Notes on an antibody Fv against a ubiquitin-like domain from Candidatus Micrarchaeota

Target, a ubiquitin-like domain-containing protein from an unclassified Candidatus Micrarchaeota: MSEFNIKVTQTTSGKEIILAVEGDYSVSSVLEVLAENLHLKDRFVLATKENKILNPDMTLEEAEIKENQELLLIPDPTGG
Starting antibody Fv, heavy chain (HC) and light chain (LC): VH: EVKLVESGGDLVKPGGSLKLSCAASGFTIDEYTMSWVRQTPDKRLEWVATISYGEGDTYYPDSVKGRFTISRDNAKNTLYLQIDSLKSEDTAIYFCARDSLYSVMAYWGQGTSVTVSS VL: DIVMTQSPATLSVTPGDRVSLSCRASQTIHRDLHWYQQKSHESPRLLIKFASRPASGIPSRFSGSGSGSDFTLSINSVEPEDVGVYYCQNERISSSTFGGGTKLEIK

Here is the predicted structure of the unmutated complex.
């Protein structure tokens, strides 16, 4: 599995981050990296531009995330 | 600073019950997934219960399902583990652990000791 | 059920040695593998997350590698304070499994 880029937009701030990832990264591992890079204090989720929330246990490959795909980092609707 | 302090471990007889507590400080307990992990005398680590952040879904391994109940009291900022029908194999040090924001047990308490013997 | 197998059970080393600890999963767990260090009379401490990412404050001599089912924790130059037991762990939302541990001791 080779490295590829994805673009993540934090909806609350409009910040865009381009991440180098691999298909066997879990959604939760990507969220951990984003939380560190953006100094997140609240819980967020990853979603597609079609507003499909990604399951944290799935890999990017299992969630069918492709090179240069755009993802949204949105406040977790269950985390208040 | 994140701090977890377990209590309630005791010497108990088989068939008895025990309720363990984990007092949390430095964070709000329902905002993070919390787990109980036990360490048996042979030093093996065994996960025994999880309660998820937010809605509080609970999960257990088959080995303890039906006997163990994880819960929390948000007003007291305290996690609990109710252990019923105690067996000798439940003898262990019980740790509570808090996940990071996402699925990694980043913080652990110091543990409370449970001994089950006749 | 995922079984995590660690080897060796005990590793006796001299300070300054480069060492490797093995963890194998019974099926693929991708990169969802974490390493913990437990010193005598202490609770476990998160060391490496997601196979290769050091936790905050972990000395640079510790590194992790592997994916799928075969994982390695490496210590470049063992220090006396590294004595303890090392556990690997696979964690999912609904379940968690630990390896049996590798005890690291100084000759």
């Amino acid at each position: 599995m080779s490295e590829f880029n994805i673009k993540v937009t934090q909806t609350t701030s409009g910040k865009e981050i381009i991440l180098a990832v691999e298909g066997d990264y879990s959604v939760s591992s990507v969220l951990e990296v984003l939380a560190e890079n953006l100094h997140l204090k609240d819980r967020f989720v990853l979603a597609t531009k079609e507003n499909k929330i990604l399951n944290p246990d799935m890999t990017l490959e299992e969630a069918e995330i492709k090179e240069n795909q755009e993802l949204l980092l949105i406040p977790d609707p269950t985390g208040g | 600073e994140v701090k977890l302090v377990e209590s309630g471990g005791d010497l108990v007889k088989p068939g008895g019950s025990l309720k363990l507590s984990c007092a949390a400080s430095g964070f709000t307990i329902d905002e993070y997934t919390m787990s109980w992990v036990r360490q048996t005398p042979d030093k093996r680590l065994e996960w025994v219960a999880t309660i998820s952040y937010g809605e509080g879904d609970t999960y257990y391994p088959d080995s303890v399902k039906g006997r163990f109940t994880i819960s929390r009291d948000n007003a007291k900022n305290t996690l609990y583990l109710q252990i019923d029908s105690l067996k000798s194999e439940d003898t262990a040090i019980y740790f509570c652990a808090r996940d990071s924001l996402y699925s990694v047990m980043a913080y652990w308490g110091q543990g409370t000791s449970v001994t089950v013997s006749s | 059920d995922i079984v995590m197998t660690q080897s060796p059970a005990t590793l006796s080393v001299t300070p300054g040695d480069r060492v490797s600890l093995s963890c194998r999963a019974s099926q693929t767990i991708h990169r969802d593998l974490h390493w913990y260090q437990q010193k005598s009379h202490e609770s476990p401490r998160l060391l490496i997350k997601f196979a290769s990412r050091p936790a905050s404050g972990i000395p640079s001599r510790f590194s992790g590698s592997g994916s799928g089912s075969d994982f390695t924790l490496s210590i470049n130059s063992v220090e006396p304070e590294d004595v303890g037991v090392y556990y690997c762990q696979n964690e999912r939302i609904s379940s968690s499994t630990f390896g049996g541990g590798t005890k690291l001791e100084i000759k």

Everything said here about binding, like every structure described, was computed and not measured. Whether any of these antibodies binds in reality is unknown. Residues are numbered sequentially along each chain, not by an antibody scheme.

The site on the target is mostly acidic. E32, E36 and E62 lie in helices, while E22, D24, D57 and D76 lie in loops. Among them are small polar residues (S26, S28, S29), a few nonpolar or aromatic ones (Y25, L31, V33), and a basic spot at K41 and R43. In the starting model, HC covered the basic spot: E31 and L101 made backbone H-bonds to R43, Y53 lay against R43 and H-bonded to D76, and Y102 sat over L31 and E32 while H-bonding to the backbone of F44. LC faced the acids, with R31 in salt bridges to E22 and D24, K49 to E32 and E36, and R53 to E36. LC H30 touched T59, D32 H-bonded to S26, F50 covered S29 and E32, and I93 sat by P56 and D57.

The first design carried two mutations, L to N at position 101 of HC and R to I at position 31 of LC. It scored far below the start. In the starting model, HC L101 held R43 through its backbone and LC R31 paired with E22 and D24. The new model gave no reliable placement, so there are no new contacts to read. Losing the positive charge of R31 beside two acids may have contributed, but the two mutations were not separated. The start remained the best design so far.

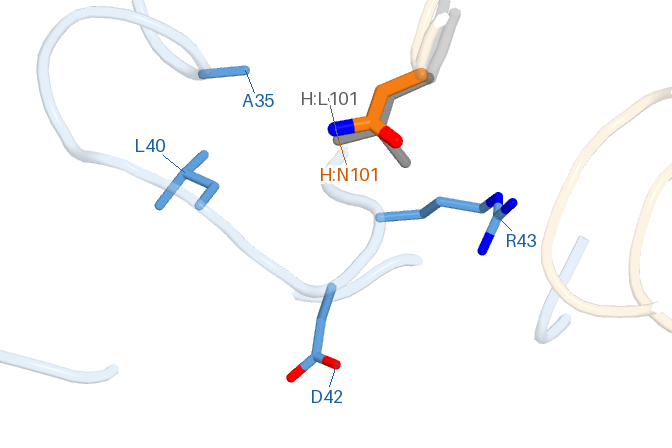
HC L to N at position 101, with the old side chain in gray, the new one in orange and target residues A35, L40, D42 and R43 in blue. Here and below, any dashes link polar atoms that lie close in one sampled model; the discussion ignores those that don't recur across predictions.

Next came a single mutation, Y to S at position 53 of HC. The calculation strongly disfavored it. Y53 had rested on target R43 and H-bonded to D76. Serine is much smaller and has no ring, so it probably could not replace both contacts, although the model again found no dependable pose in which to check. The start was kept.

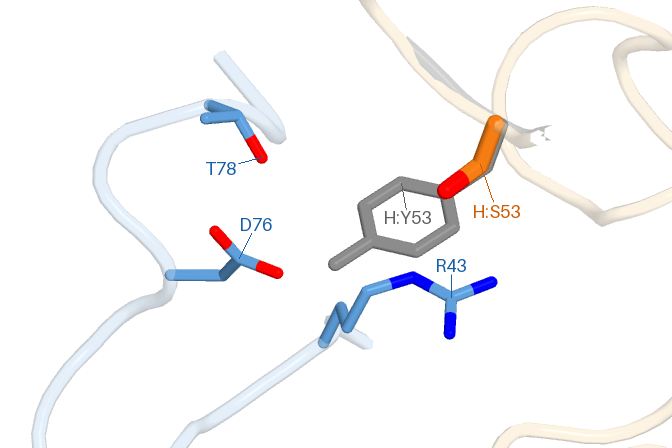
HC Y to S at position 53, laid onto the earlier design's pose, with target residues R43, D76 and T78.

The following design changed I to V at position 93 of LC, and its score was about level with the best design so far. I93 had touched P56 and D57 and made a backbone H-bond to D57. V93 kept the H-bond and the contact with D57 but lost the one with P56. The two side chains are both nonpolar and differ little in size, which plausibly explains the small effect. The mutation was not carried forward.

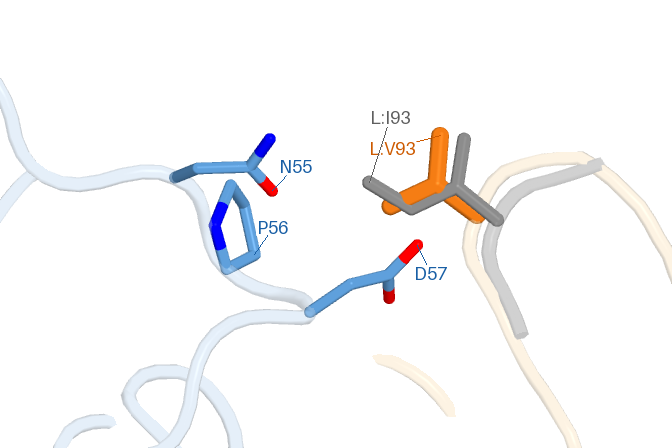
LC I to V at position 93, with target residues N55, P56 and D57.

Another design paired Y to R at position 53 of HC with F to V at position 50 of LC. Predicted affinity fell sharply. Y53 had served R43 and D76, and F50 had covered S29 and E32. No trustworthy pose emerged for the pair. Arginine brings a positive charge toward target R43, and valine is smaller than phenylalanine; either could have hurt, and this design cannot say which. The start still stood.

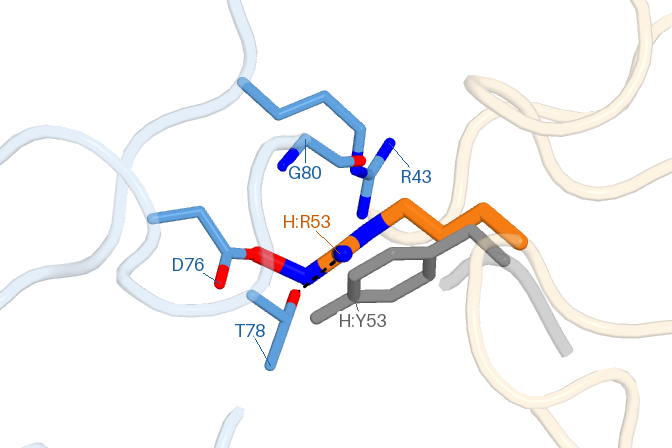
HC Y to R at position 53, with target residues R43, D76, T78 and G80.

Two LC mutations came next, H to G at position 30 and I to R at position 93. This design was far superior by the score and became the best design so far, so G30 and R93 were carried forward. H30 had touched T59; G30 instead made a backbone H-bond to D24. R93 formed a salt bridge with E62, where I93 had offered no charge. The whole binder also settled differently: LC T28 now H-bonded to D24 and HC L101 lay against D42 and R43, while LC R31 lost its salt bridge with E22 and HC S100 its H-bond to E32. An arginine facing an acid is a reasonable part of the explanation, but the two mutations arrived together and the credit cannot be divided.

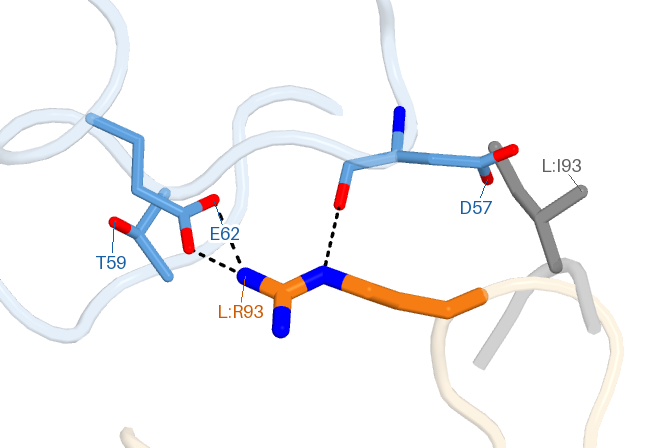
LC I to R at position 93, the old binder laid onto the new pose, with target residues D57, T59 and E62.

On that background, D was changed to P at position 32 of LC. The result was far inferior to the best design so far. D32 had H-bonded to S26, and P32 made no lasting contact with the target. Proline's side chain cannot form such a bond, which likely accounts for part of the drop. The pose moved too, and LC T28 lost D24 while K49 lost E32. D32 was retained.

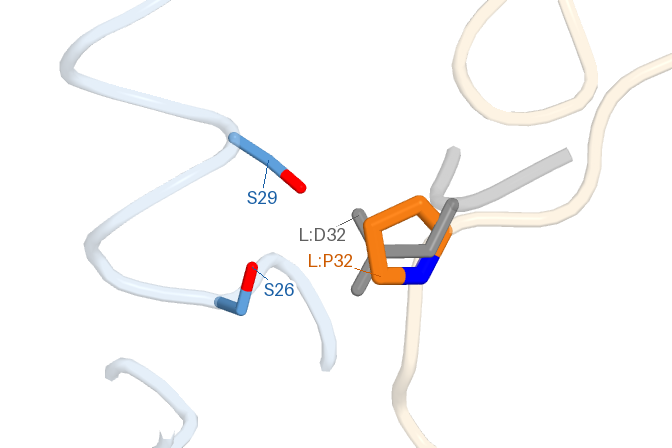
LC D to P at position 32, with target residues S26 and S29.

Y to F at position 53 of HC was then tried alone. It scored far below the best design so far. F53 still lay against R43 and added G80, so the aromatic contact survived. What phenylalanine lacks is the hydroxyl. The model just before this change showed no H-bond from Y53 to D76, however, so the contacts at this position do not fully explain the size of the drop. Elsewhere, HC L101 lost D42 and LC T28 lost D24. Y53 stayed.

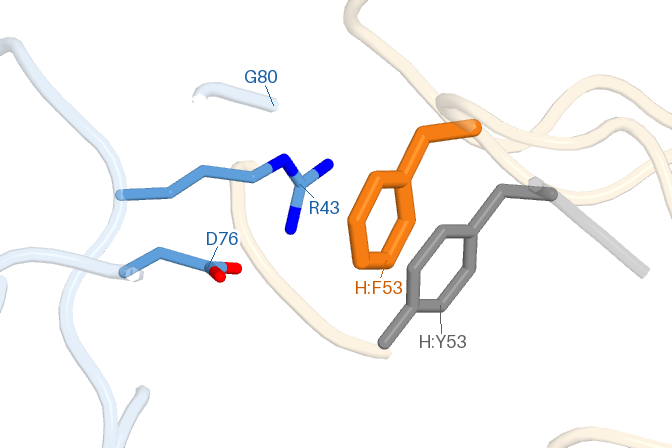
HC Y to F at position 53, with target residues R43, D76 and G80.

The next design replaced G with N at position 30 of LC, and it was predicted to impair binding greatly. G30 had made a backbone H-bond to D24; N30 turned to T59 instead, much as the original histidine had. The H-bond from LC T28 to D24 disappeared as well, although R31 regained its salt bridge with E22. A side chain at this position may simply take up room that the loop needs to approach D24. G30 was kept.

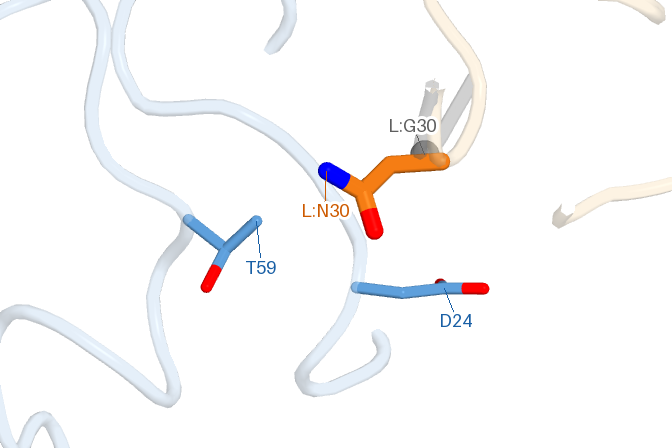
LC G to N at position 30, the old binder laid onto the new pose, with target residues D24 and T59.

A double change followed, Y to K at position 53 of HC and F to W at position 50 of LC. The calculation disfavored it by a wide margin. K53 reached R43 and G80 but put one positive charge near another. W50 kept the contacts of F50 with S29 and E32 and added S28, so nothing was visibly lost there. The charge clash at K53 is the more obvious suspect, though the pair was never split. Neither mutation was adopted.

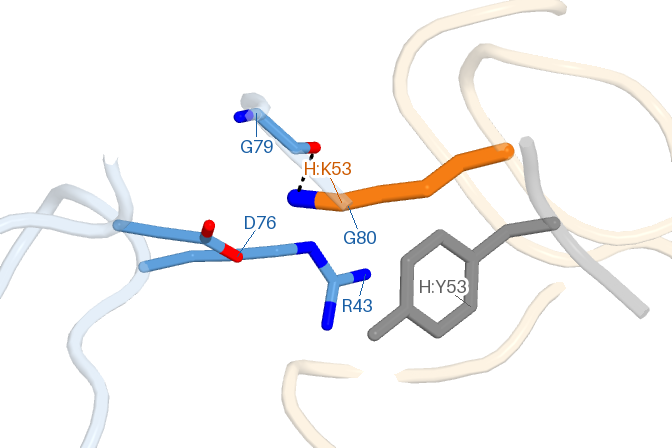
HC Y to K at position 53, with target residues R43, D76, G79 and G80.

Two LC positions were changed in the next design, G to H at 30 and R to L at 53. It scored below the best design so far, by a plain margin. H30 went back to T59 and gave up the backbone H-bond to D24, and the H-bonds from LC T28 and R92 to D24 went with it. L53 kept V33 but lost the salt bridge that R53 had made with E36. Both changes removed something, so this design alone does not show which one mattered. The best design so far was unchanged.

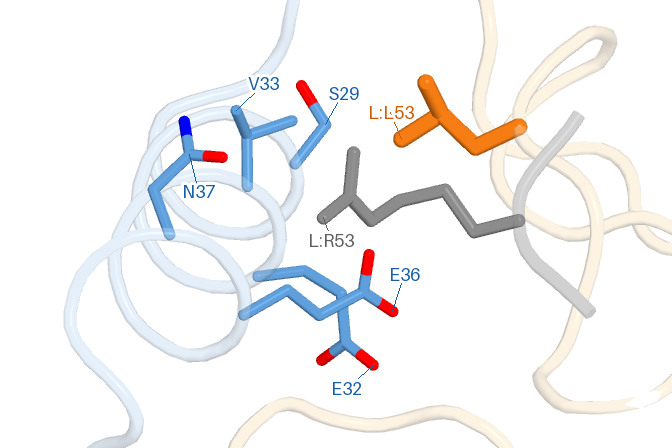
LC R to L at position 53, with target residues S29, E32, V33, E36 and N37.

S to T at position 103 of HC was combined with R to L at position 93 of LC. The score barely moved. T103 kept the H-bond to S28 and added one through its backbone. L93 gave up the salt bridge with E62 but made a backbone H-bond to D57 and lay against it, and LC R92 shifted from the backbone of D24 to that of D57. New contacts may have offset the lost charge pair. Neither mutation was carried forward, so R93 remained.

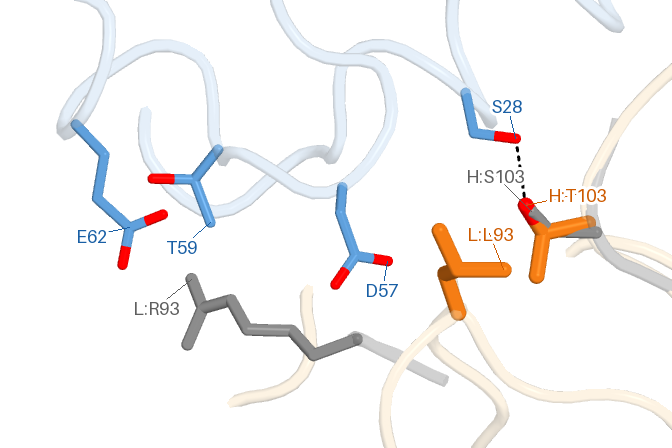
LC R to L at position 93 and HC S to T at position 103, with target residues S28, D57, T59 and E62.

R to L at position 53 of LC was now tested by itself. Predicted affinity rose, and L53 joined the best design so far. The salt bridge between R53 and E36 was gone, but L53 lay against E32 and V33, and LC K49 moved onto E36. A nonpolar side chain suits V33, and K49 still supplies a positive charge close by. Set beside the earlier pairing with H30, this result suggests that the histidine was what held that design back.

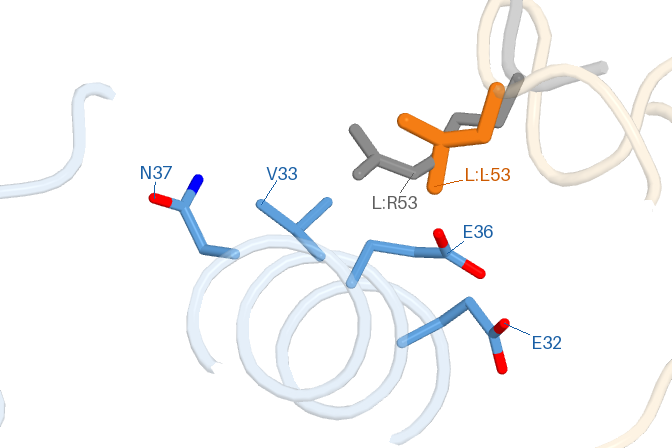
LC R to L at position 53, with target residues E32, V33, E36 and N37.

The pair from the first design returned on the new background: L to N at position 101 of HC and R to I at position 31 of LC. This time the design was superior by the score, and both mutations were carried forward. N101 kept the backbone H-bond to R43 and its contact there, and its side chain added an H-bond to the backbone of K41. I31 held the same neighbors as R31, Y25 and S29. R31 was no longer shown in a salt bridge by then, which may be why its charge could be spared. The share of each mutation is unknown.

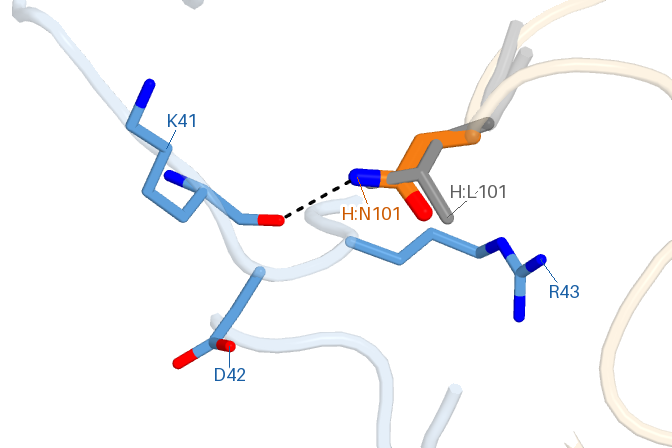
HC L to N at position 101, with target residues K41, D42 and R43.

T to I at position 28 and F to S at position 50, both in LC, made up the next design. Its score was about equal to that of the best design so far. I28 lay against D24 but could not H-bond to it as T28 had. S50 made only slight contact with S29 and E32, which F50 had covered. HC S100 gained an H-bond to E32, which may have compensated. T28 and F50 were kept.

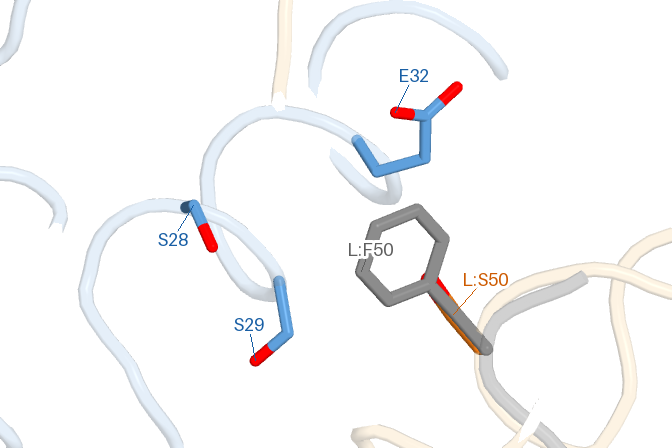
LC F to S at position 50, with target residues S28, S29 and E32.

Two HC mutations were then combined, S to G at position 100 and Y to F at position 102. The design fell far below the best design so far. S100 had made only light contact with E32 and R43, and G100 made none that lasted. F102 still covered L31 but lost E32 and the H-bond to the backbone of F44, which phenylalanine, without a hydroxyl, cannot make. N101 also lost its H-bonds to K41 and R43. The lost hydroxyl is a likely factor, but glycine's effect was not isolated. Both original residues stayed.

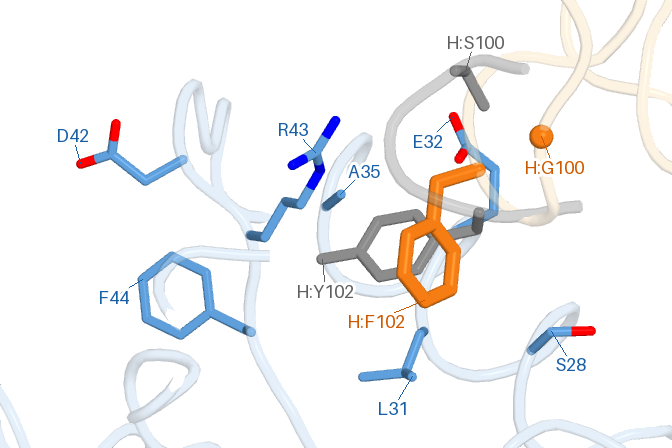
HC Y to F at position 102 and S to G at position 100, with target residues S28, L31, E32, A35, D42, R43 and F44.

Y to R at position 53 of HC was paired with T to I at position 28 of LC. The calculation put this design level with the best design so far. R53 sat close to R43, an unfavorable pairing of charges, but it also formed a salt bridge with D76, where Y53 had made an H-bond. That gain may have balanced the repulsion. I28 again touched D24 without an H-bond. Neither mutation was adopted.

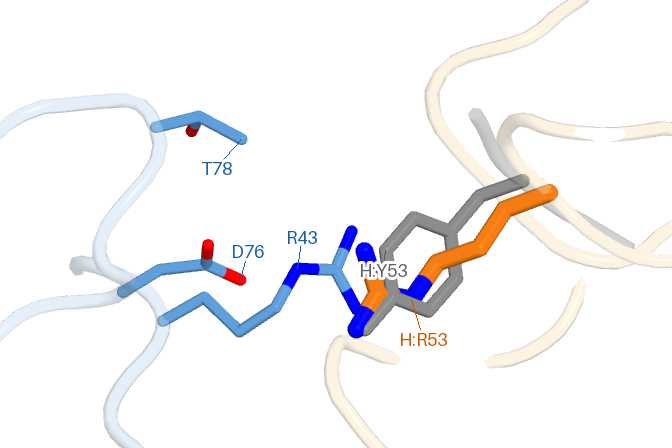
HC Y to R at position 53, with target residues R43, D76 and T78.

The best design overall therefore carries N101 in HC and G30, I31, L53 and R93 in LC, and it scored far above the start: VH: EVKLVESGGDLVKPGGSLKLSCAASGFTIDEYTMSWVRQTPDKRLEWVATISYGEGDTYYPDSVKGRFTISRDNAKNTLYLQIDSLKSEDTAIYFCARDSNYSVMAYWGQGTSVTVSS VL: DIVMTQSPATLSVTPGDRVSLSCRASQTIGIDLHWYQQKSHESPRLLIKFASLPASGIPSRFSGSGSGSDFTLSINSVEPEDVGVYYCQNERRSSSTFGGGTKLEIK

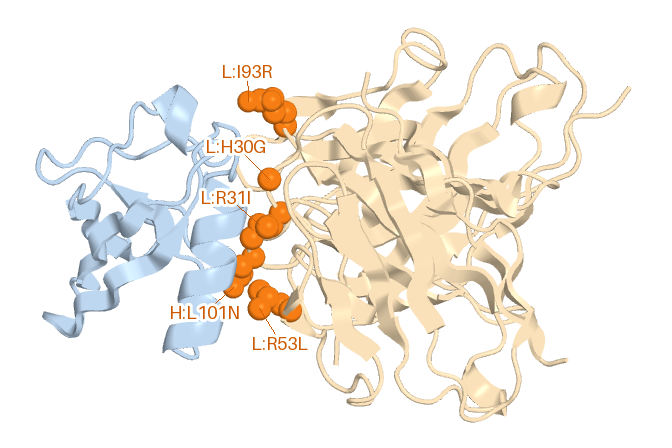
The whole final complex, with the target in pale blue, the binder in pale orange and the side chains that differ from the start as orange spheres.

Taken together, the predictions favor a binder that meets this target's acids with H-bonds and a few well-placed positive charges, and its basic spot with polar and aromatic groups. At HC 53, tyrosine is the safest choice, since it can serve both R43 and D76. Serine and phenylalanine each scored far lower alone, and lysine did so in a pair. Arginine gave mixed results, poor in one pair and neutral in another. At HC 102, the predictions favor keeping tyrosine for L31, E32 and the backbone of F44, with the caution that phenylalanine was only tried beside another change. Asparagine at HC 101 and isoleucine at LC 31 suited the later background but not the starting one, so they are best treated as a pair that depends on its surroundings.

In LC, position 30 favors glycine near D24; asparagine scored far lower, and histidine probably hurt too. Position 32 calls for a side chain that can H-bond to S26, and proline should be avoided. Position 53 favors leucine against V33, with K49 nearby for E32 and E36. Position 93 is more open: arginine can pair with E62 and came in with a large predicted gain, but leucine scored about the same when tried with a second mutation. Positions 28 and 50 also look tolerant, since isoleucine at 28 and serine at 50 cost little in the pairs tested, though neither was tested alone.